The target is a bacterial RNA 2',3'-cyclic phosphodiesterase.

Target sequence: MNSQQNNPLTPGRYFFALSPDTSSRMQIQHIMKRLPDDSALKLQTTANLHQTLLFLGQLEQQQINALLKQTESIHFPAINMQFDHLSYWEEPKIFCLTSRDPDTELYNLVSQLEYIASEAGINVEVKPYRPHITLARKASVPLDVPIAPVCFKAEQLVLMKSVSTEHGAQYQPMMQWPVMAV

Starting minibinder sequence: MAREEIEDGVKIFLFLFKKGKKYLYTIYLFAPSEDGSSYELIGYEKGISADISDFDSVLKVALELLEEVLQ

Computed backbone of the complex, before any changes:
């Protein structure tokens, strides 16, 4: 029994992400204090901190059912990596943590998920993966500074559903796979 | 299936998945920045080919891509 389903999976917008362990969340929360004091910023909550791996887009029930079947074979080692830069990305207007040293196992997991999506008949955008952790949205001032490295220890792979609300998008964890302990 | 190689300081990530009689492959090329403080993505390729059957064949594609991007 390698996965847990929290809620029925219904049509909607989905993505895969890694959720950090508690120690990693606390380190990131501390770094968030270095962001500009700007009332327009929409800060990420500690509970919502994640590393997006793959956007799947809008899925219909047939695609969801096929995806669940393909994920029965999912297998990945523990993912540990370091985020060592606080960055501003202008296009999405976010402050995020980024990493300057690519990790083979992280990219392997993303490639595995892209393969799984393809086998489930889900078309995903073909572009290189860029690891990041969003800290704040609606950022308007450039920031690009090194930080003491944050060791990101993934606790779970999570299938997230994005639900639009009057207060913006909210993310619901729908299914998760524990990272292998050893 | 994953493999990492280093060629002239460039990190080469290779990923290979069987798709029917063919293989889906993915290549990333990361070069050190001018000041050596980071790695920069300098090459990326994803494809399906009957001519790809193992990591040695995908590495050949990656080295050709590396030659192209270093021109």
């Amino acid at each position: 029994m390698n996965s847990q389903q929290n809620n029925p999976l219904t049509p909607g917008r989905y993505f895969f992400a890694l959720s950090p362990d508690t120690s990693s969340r606390m380190q990131i929360q501390h770094i968030m204090k270095r962001l500009p004091d700007d009332s327009a910023l929409k800060l990420q909550t500690t509970a919502n901190l994640h590393q997006t791996l793959l956007f799947l887009g809008q899925l219909e029930q047939q695609q969801i059912n096929a995806l669940l079947k393909q994920t029965e074979s999912i297998h990945f080692p523990a993912i540990n990596m370091q985020f060592d830069h606080l960055s501003y990305w202008e296009e999405p207007k976010i402050f995020c943590l980024t990493s300057r040293d690519p990790d083979t196992e992280l990219y392997n997991l993303v490639s595995q998920l892209e393969y799984i999506a393809s086998e489930a008949g889900i078309n995903v955008e073909v572009k290189p993966y860029r690891p990041h952790i969003t800290l704040a949205r609606k950022a308007s001032v450039p920031l690009d500074v090194p930080i003491a490295p944050v060791c990101f220890k993934a606790e779970q792979l999570v299938l997230m559903k994005s639900v639009s609300t009057e207060h913006g998008a909210q993310y619901q964890p729908m299914m998760q796979w524990p990272v292998m302990a050893v | 299936m994953a493999r990492e190689e280093i060629e002239d300081g460039v990190k080469i990530f290779l990923f290979l998945f069987k798709k029917g009689k063919k293989y889906l492959y993915t290549i990333y090329l990361f070069a050190p920045s001018e000041d050596g403080s980071s790695y920069e993505l300098i090459g990326y390729e994803k494809g399906i080919s009957a001519d790809i059957s193992d990591f040695d064949s995908v590495l050949k594609v990656a080295l050709e891509l590396l030659e192209e991007v270093l021109q």

All structures and all gains or losses in binding were computed, and none was checked by experiment.

The first design made three changes to the starting binder: M1->L, F30->I and S38->W. M1 had grazed target N108, F30 had rested against target P102 and Y107, and loop residue S38 had touched target R100. Predicted binding was far weaker. The binder could not be placed reliably, so its new contacts were unknown. Removing the F30 ring or crowding the loop with tryptophan may have contributed.

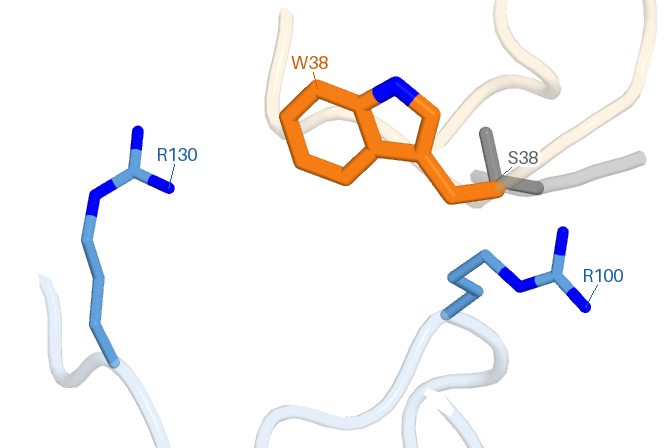
S38->W overlaid on the starting pose near target R100 and R130, with the old side chain gray, the new one orange and target residues blue. In every panel, a dashed line is a polar contact in that particular model; the text goes by what most predictions agree on, which may be fewer bonds.

Y39->F altered a residue in the binder's fourth strand that lay against target P102 and shared a backbone-to-backbone hydrogen bond with target R100. Predicted affinity increased, and this design became the baseline for further changes. Phenylalanine kept both contacts, so they did not explain the gain, though a less polar ring may have suited the nonpolar proline.

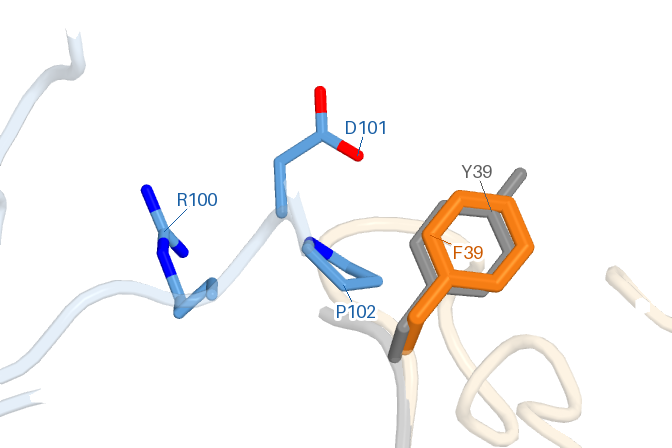
Y39->F beside target R100, D101 and P102.

Next door, S38->V replaced the serine that touched target R100. The modelled interaction got weaker, and serine was retained. Valine still met R100, so the cost perhaps came from putting a branched, nonpolar side chain in the loop.

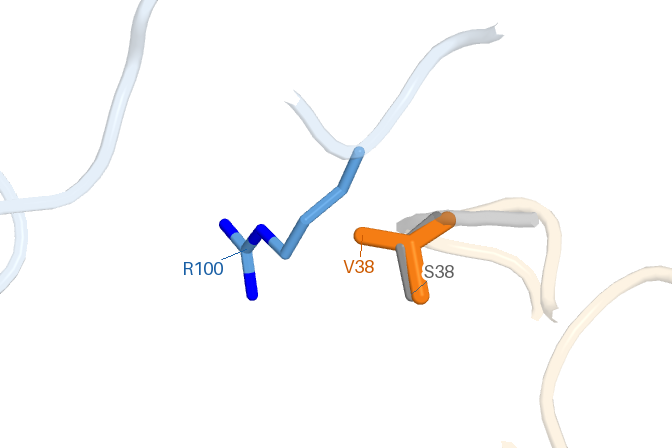
S38->V with target R100.

M1->H changed the binder's first residue, which only brushed target N108. The design was inferior by the score and was dropped. Histidine made the same marginal contact, leaving no evident cause at the interface.

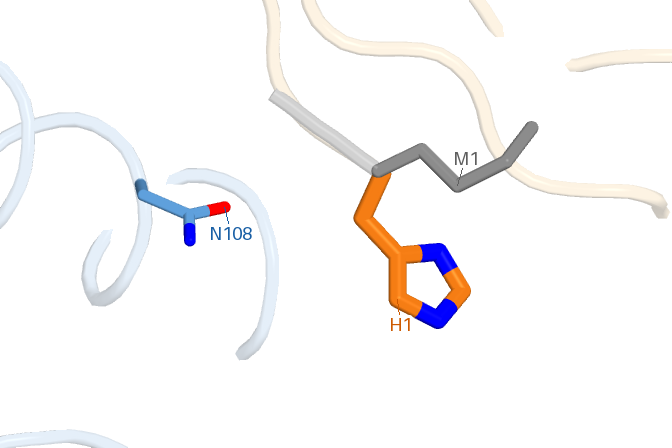
M1->H near target N108.

The next design combined S37->T, S49->E and S53->K. Loop residue S37 had skimmed target R100, while S49 in the fourth strand and S53 in another loop had no lasting target contact. Predicted affinity decreased, so the baseline stood. Threonine still skimmed R100 and neither new charged residue engaged the target, which left the loss unexplained.

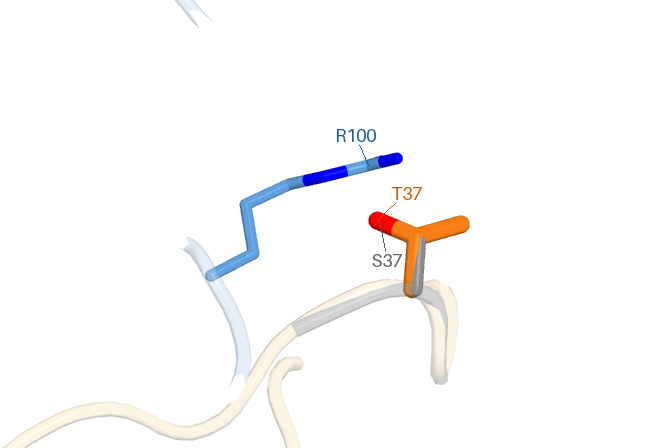
S37->T near target R100.

S37->T was then paired with E5->D and K18->P. In the first strand, E5 had no regular partner on the target; in the second, K18 had hydrogen-bonded through its backbone to target Y115. Together the changes were predicted to stabilize the complex, and all three joined Y39->F in the baseline. Contacts at these positions stayed the same. Proline lacks a backbone NH, so it presumably held Y115 through its carbonyl. It may also have stiffened the chain usefully, but no change could be credited individually.

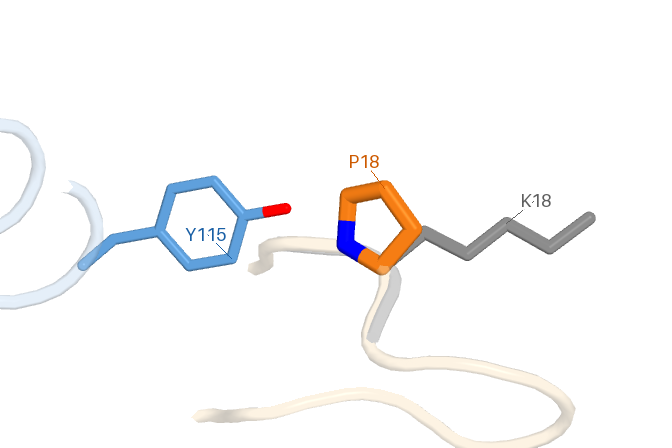
K18->P beside target Y115.

In the binder's third strand, T26->I replaced a threonine that scarcely reached target S111. Predicted binding was essentially unchanged, and the baseline kept threonine. Isoleucine sat against target S111 and E114, but covering these polar residues with hydrocarbon may have offered little net benefit.

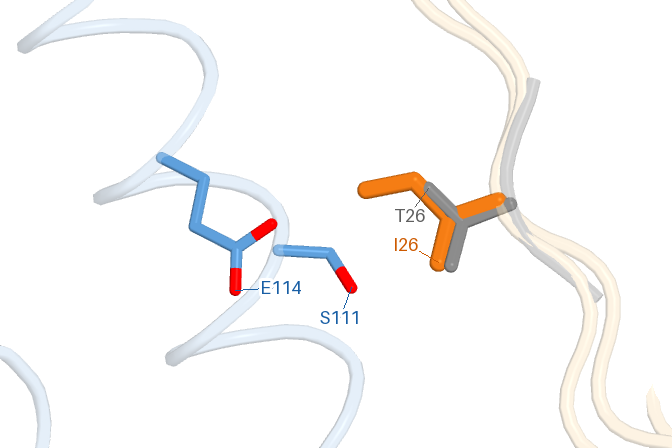
T26->I with target S111 and E114.

F13->L, F17->M and K46->H came together. In the second strand, F13 had covered target P102, D103, T104 and Y107, and F17 had covered target S111, Q112 and Y115. In the fourth, K46 had formed a salt bridge with target E114 and touched target V126. Predicted affinity decreased sharply. Leucine reached only T104 and Y107, methionine only Y115 and histidine only V126, while the salt bridge from binder K11 to target D101 also disappeared. Reduced aromatic coverage and lost charge pairing probably shared the blame.

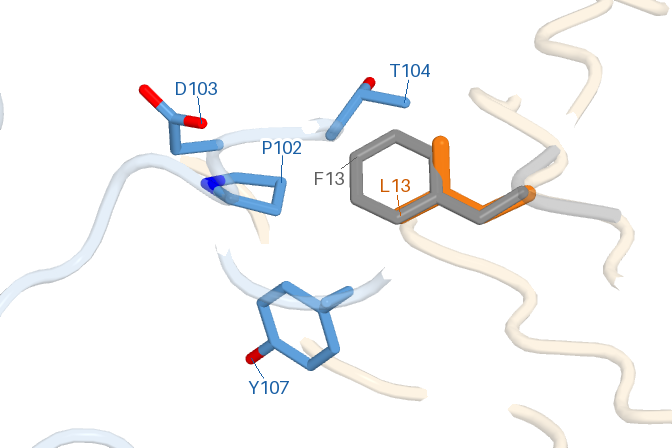
F13->L with target P102, D103, T104 and Y107.

Another design carried T37->V, L41->I and K46->S. T37 had grazed target R100, L41 in the fourth strand had leaned on target P128, and K46 had engaged target E114 and V126. The changes were predicted to destabilize the complex and were discarded. Isoleucine kept P128, but valine had no steady contact and serine merely brushed V126. The missing salt bridge to E114 was a plausible cause, although it was not tested separately.

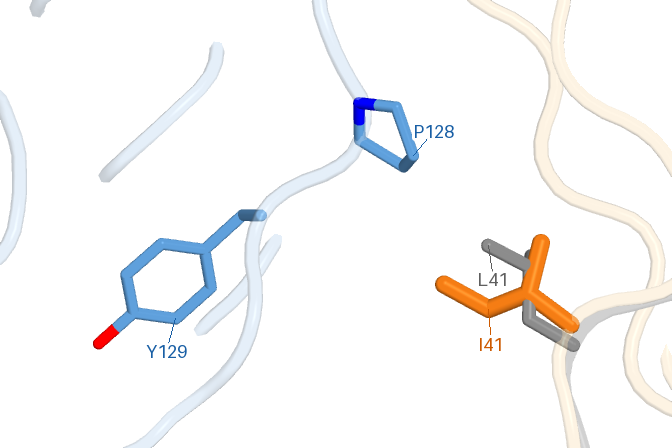
L41->I beside target P128 and Y129.

P18->K, F30->L and D56->Y followed. P18 had supplied the backbone hydrogen bond to target Y115, F30 had spanned target P102 and Y107, and D56 in the binder's helix had made no persistent target contact. This design was far inferior to the baseline by the score. No trustworthy arrangement of the complex emerged, so contacts could not show which change mattered.

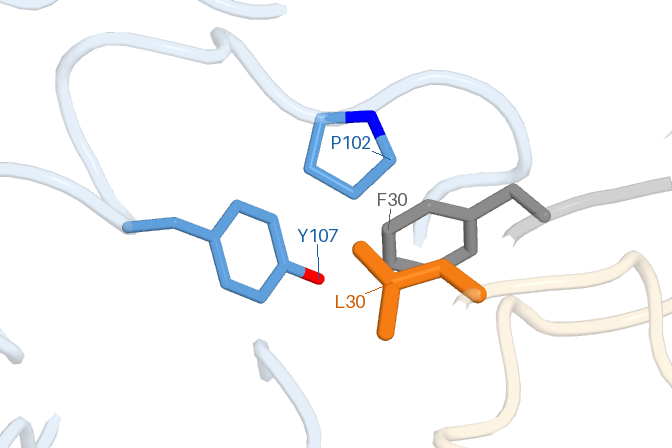
F30->L near target P102 and Y107.

The next changes were Y28->F, S38->G and Y44->P. In the third strand, Y28 had nestled against target Y107 and P128 and hydrogen-bonded to the backbone of target Y129. S38 had touched target R100. In the fourth strand, Y44 had lain along target K127 and P128, hydrogen-bonding to the K127 backbone. The modelled interaction got much weaker, and the binder's position became uncertain. Losing both tyrosine hydroxyls may have released this target loop, and proline may have distorted the binder's strand.

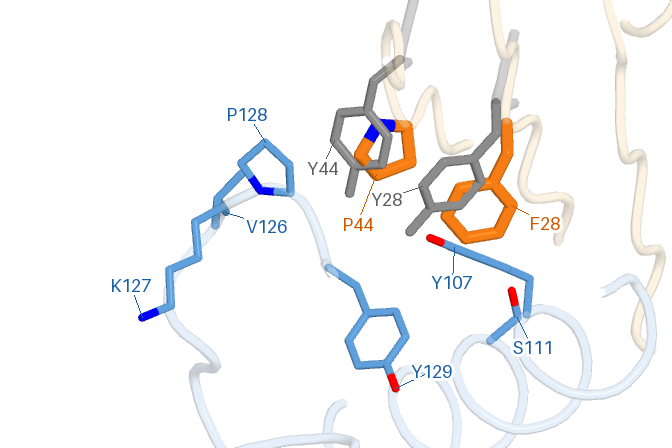
Y28->F and Y44->P with target Y107, S111, V126, K127, P128 and Y129.

K11->I, F15->L and F17->T all fell in the binder's second strand. K11 had paired with target D101, F15 had covered target Y107, N108 and S111, and F17 had covered target S111, Q112 and Y115. Predicted affinity decreased greatly. There was no dependable model of the new contacts, but removing a charge and two broad rings probably stripped away much of the surface that matched the target helix and the loop before it.

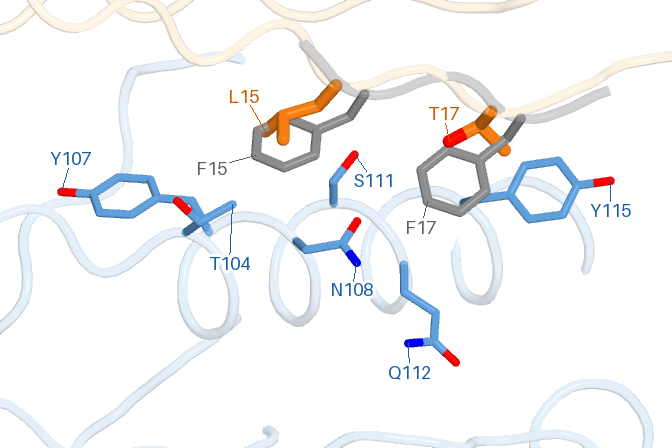
F15->L and F17->T with target T104, Y107, N108, S111, Q112 and Y115.

F30->L was then made alone, replacing the third-strand ring that spanned target P102 and Y107. Predicted binding was much weaker. Leucine retained P102 but lost Y107, suggesting that hydrophobicity was not enough without the ring's reach and flat shape. This change could by itself have accounted for the earlier loss with P18->K and D56->Y, and it fitted the result of the design containing F30->I.

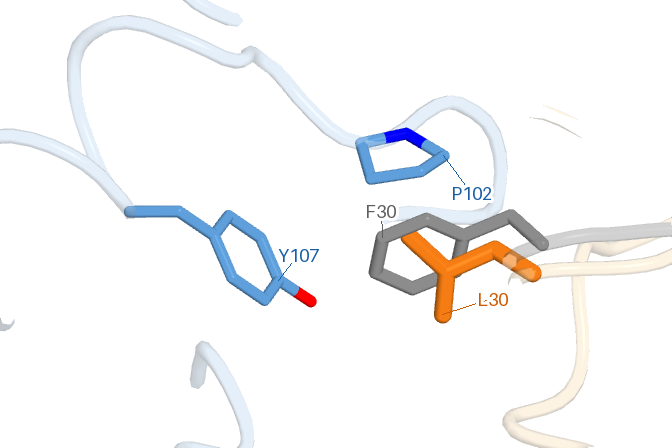
F30->L with target P102 and Y107.

F13->W, F15->S and L41->I were combined next. F13 had covered target P102, D103, T104 and Y107, F15 had met target Y107, N108 and S111, and L41 had touched target P128. The set was predicted to destabilize the complex severely. Tryptophan lay on target T104, Y107, N108 and S111, giving up P102 and D103. Serine hydrogen-bonded to S111, isoleucine kept P128, and binder A2 lost target N108. The larger ring apparently shifted toward the space F15 had vacated but could not do the work of both phenylalanines.

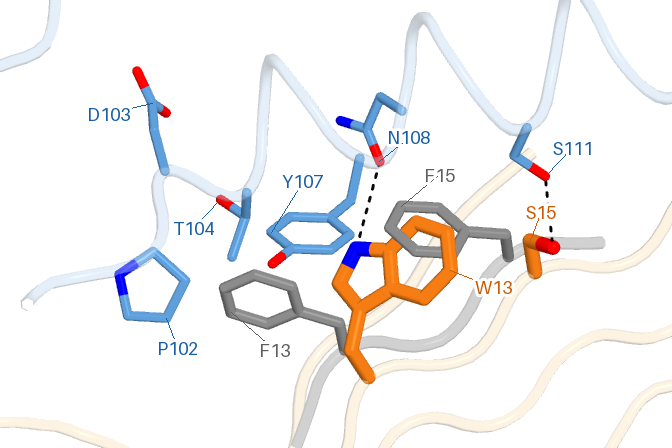
F13->W and F15->S with target P102, D103, T104, Y107, N108 and S111.

E7->V replaced a first-strand glutamate with no sustained target contact. Predicted affinity decreased, and glutamate stayed. Valine did not engage the target either, so the contacts gave no explanation; an effect on the binder's own charge or fold was possible.

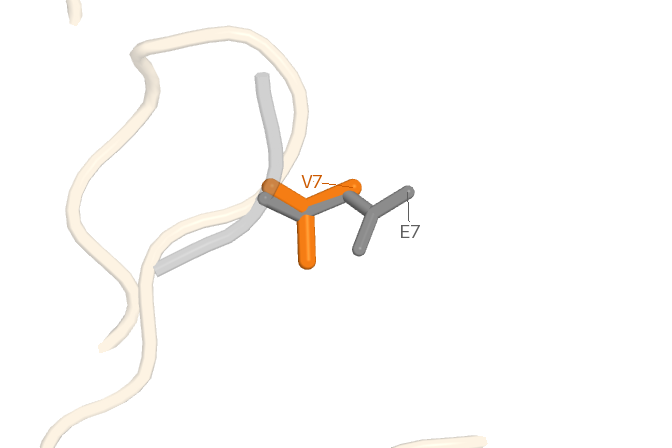
E7->V, with no target residue close enough to draw.

Another design brought together F15->M, F39->V and Y44->H. F15 had rested on target Y107, N108 and S111, F39 had engaged target R100 and P102, and Y44 had held target K127 and P128. The modelled interaction became far weaker. Valine preserved the contacts of F39, but methionine lost Y107 and histidine lost K127, including the hydrogen bond. Binder A2, E4 and K11 also parted from target N108, T104 and D101, respectively. The smaller side chains may have unsettled how the whole sheet sat.

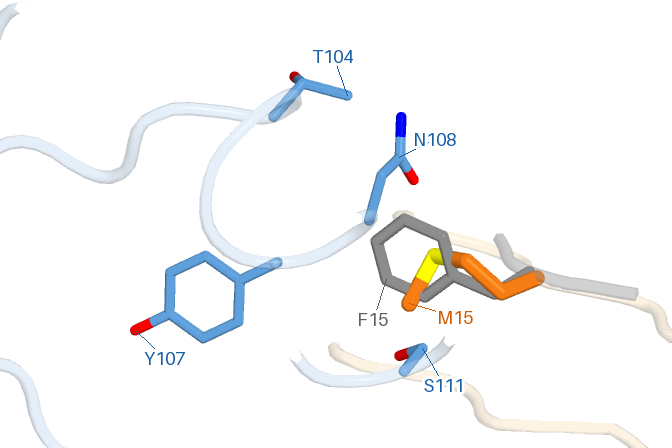
F15->M with target T104, Y107, N108 and S111.

S53->K was tried alone, at a loop position without a steady target partner. Predicted affinity stayed about level, and the change was not adopted. Lysine found no partner either, although binder T37 gained a hydrogen bond to target R100. Since S37->T had been part of a gain, suspicion for the earlier loss with three serine changes shifted toward S49->E, which was never isolated.

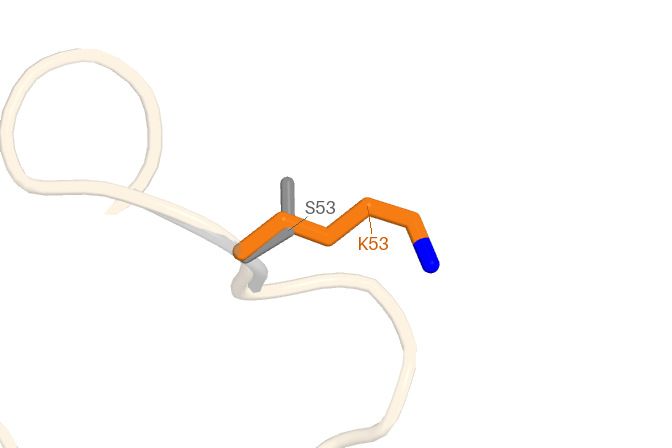
S53->K, with no target residue within drawing range.

M1->T, Y28->V and Y44->I were made together. M1 had brushed target N108, while the tyrosines had both contacted target P128 and hydrogen-bonded to the backbone on either side of it, with Y28 also touching target Y107. By the score, the design was greatly inferior. Its placement on the target was unresolved, but short, branched side chains probably could replace neither the rings nor their hydrogen bonds.

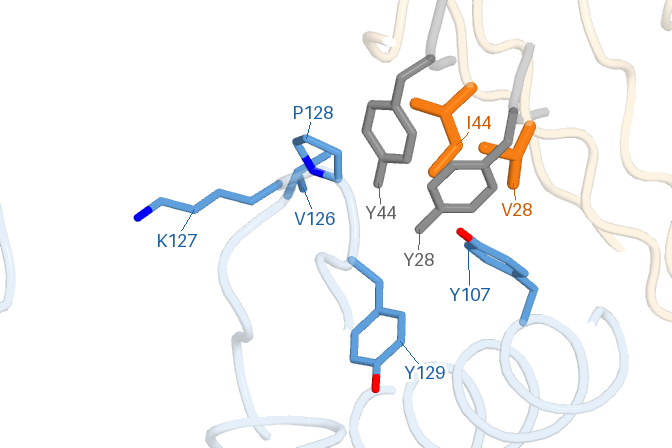
Y44->I and Y28->V with target Y107, V126, K127, P128 and Y129.

The best design overall was the baseline carrying E5->D, K18->P, S37->T and Y39->F. Its predicted binding was far stronger than that of the starting binder, and its interface was modelled with confidence.

Final sequence: MAREDIEDGVKIFLFLFPKGKKYLYTIYLFAPSEDGTSFELIGYEKGISADISDFDSVLKVALELLEEVLQ

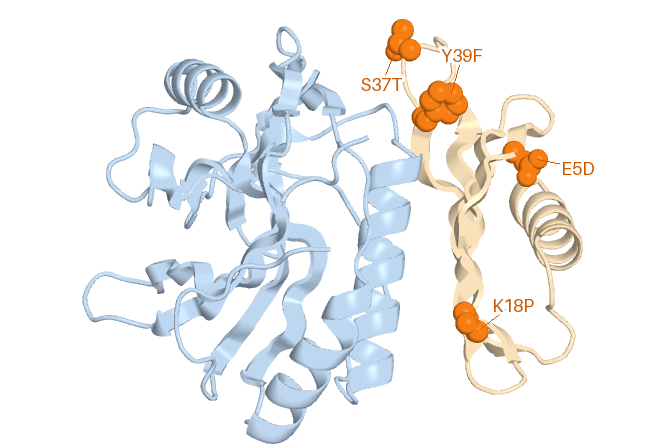
The whole final complex, with the target pale blue, the binder pale orange and side chains that differ from the start as orange spheres.

For this target, the predictions favored a binder sheet rich in aromatic residues. F13, F15, F17 and F30 covered the target from P102 along the helix bearing Y107 and Y115, while Y28 and Y44 combined ring contacts on target P128 with hydrogen bonds to the neighboring backbone. Of these, only F30 was changed alone, so its evidence was the most direct. Around them, binder K11, K19 and K46 supplied positive charges for target D101, E119 and E114, respectively.

The predicted gains preserved these contacts, with phenylalanine at binder position 39 and, as part of a group, proline at 18, each keeping its backbone hydrogen bond. The predictions disfavored designs that shrank the central rings, removed salt-bridging lysines or put valine in place of binder S38. They also favored keeping binder M1 and E7, showing that even positions with little or no target contact were not always free to change.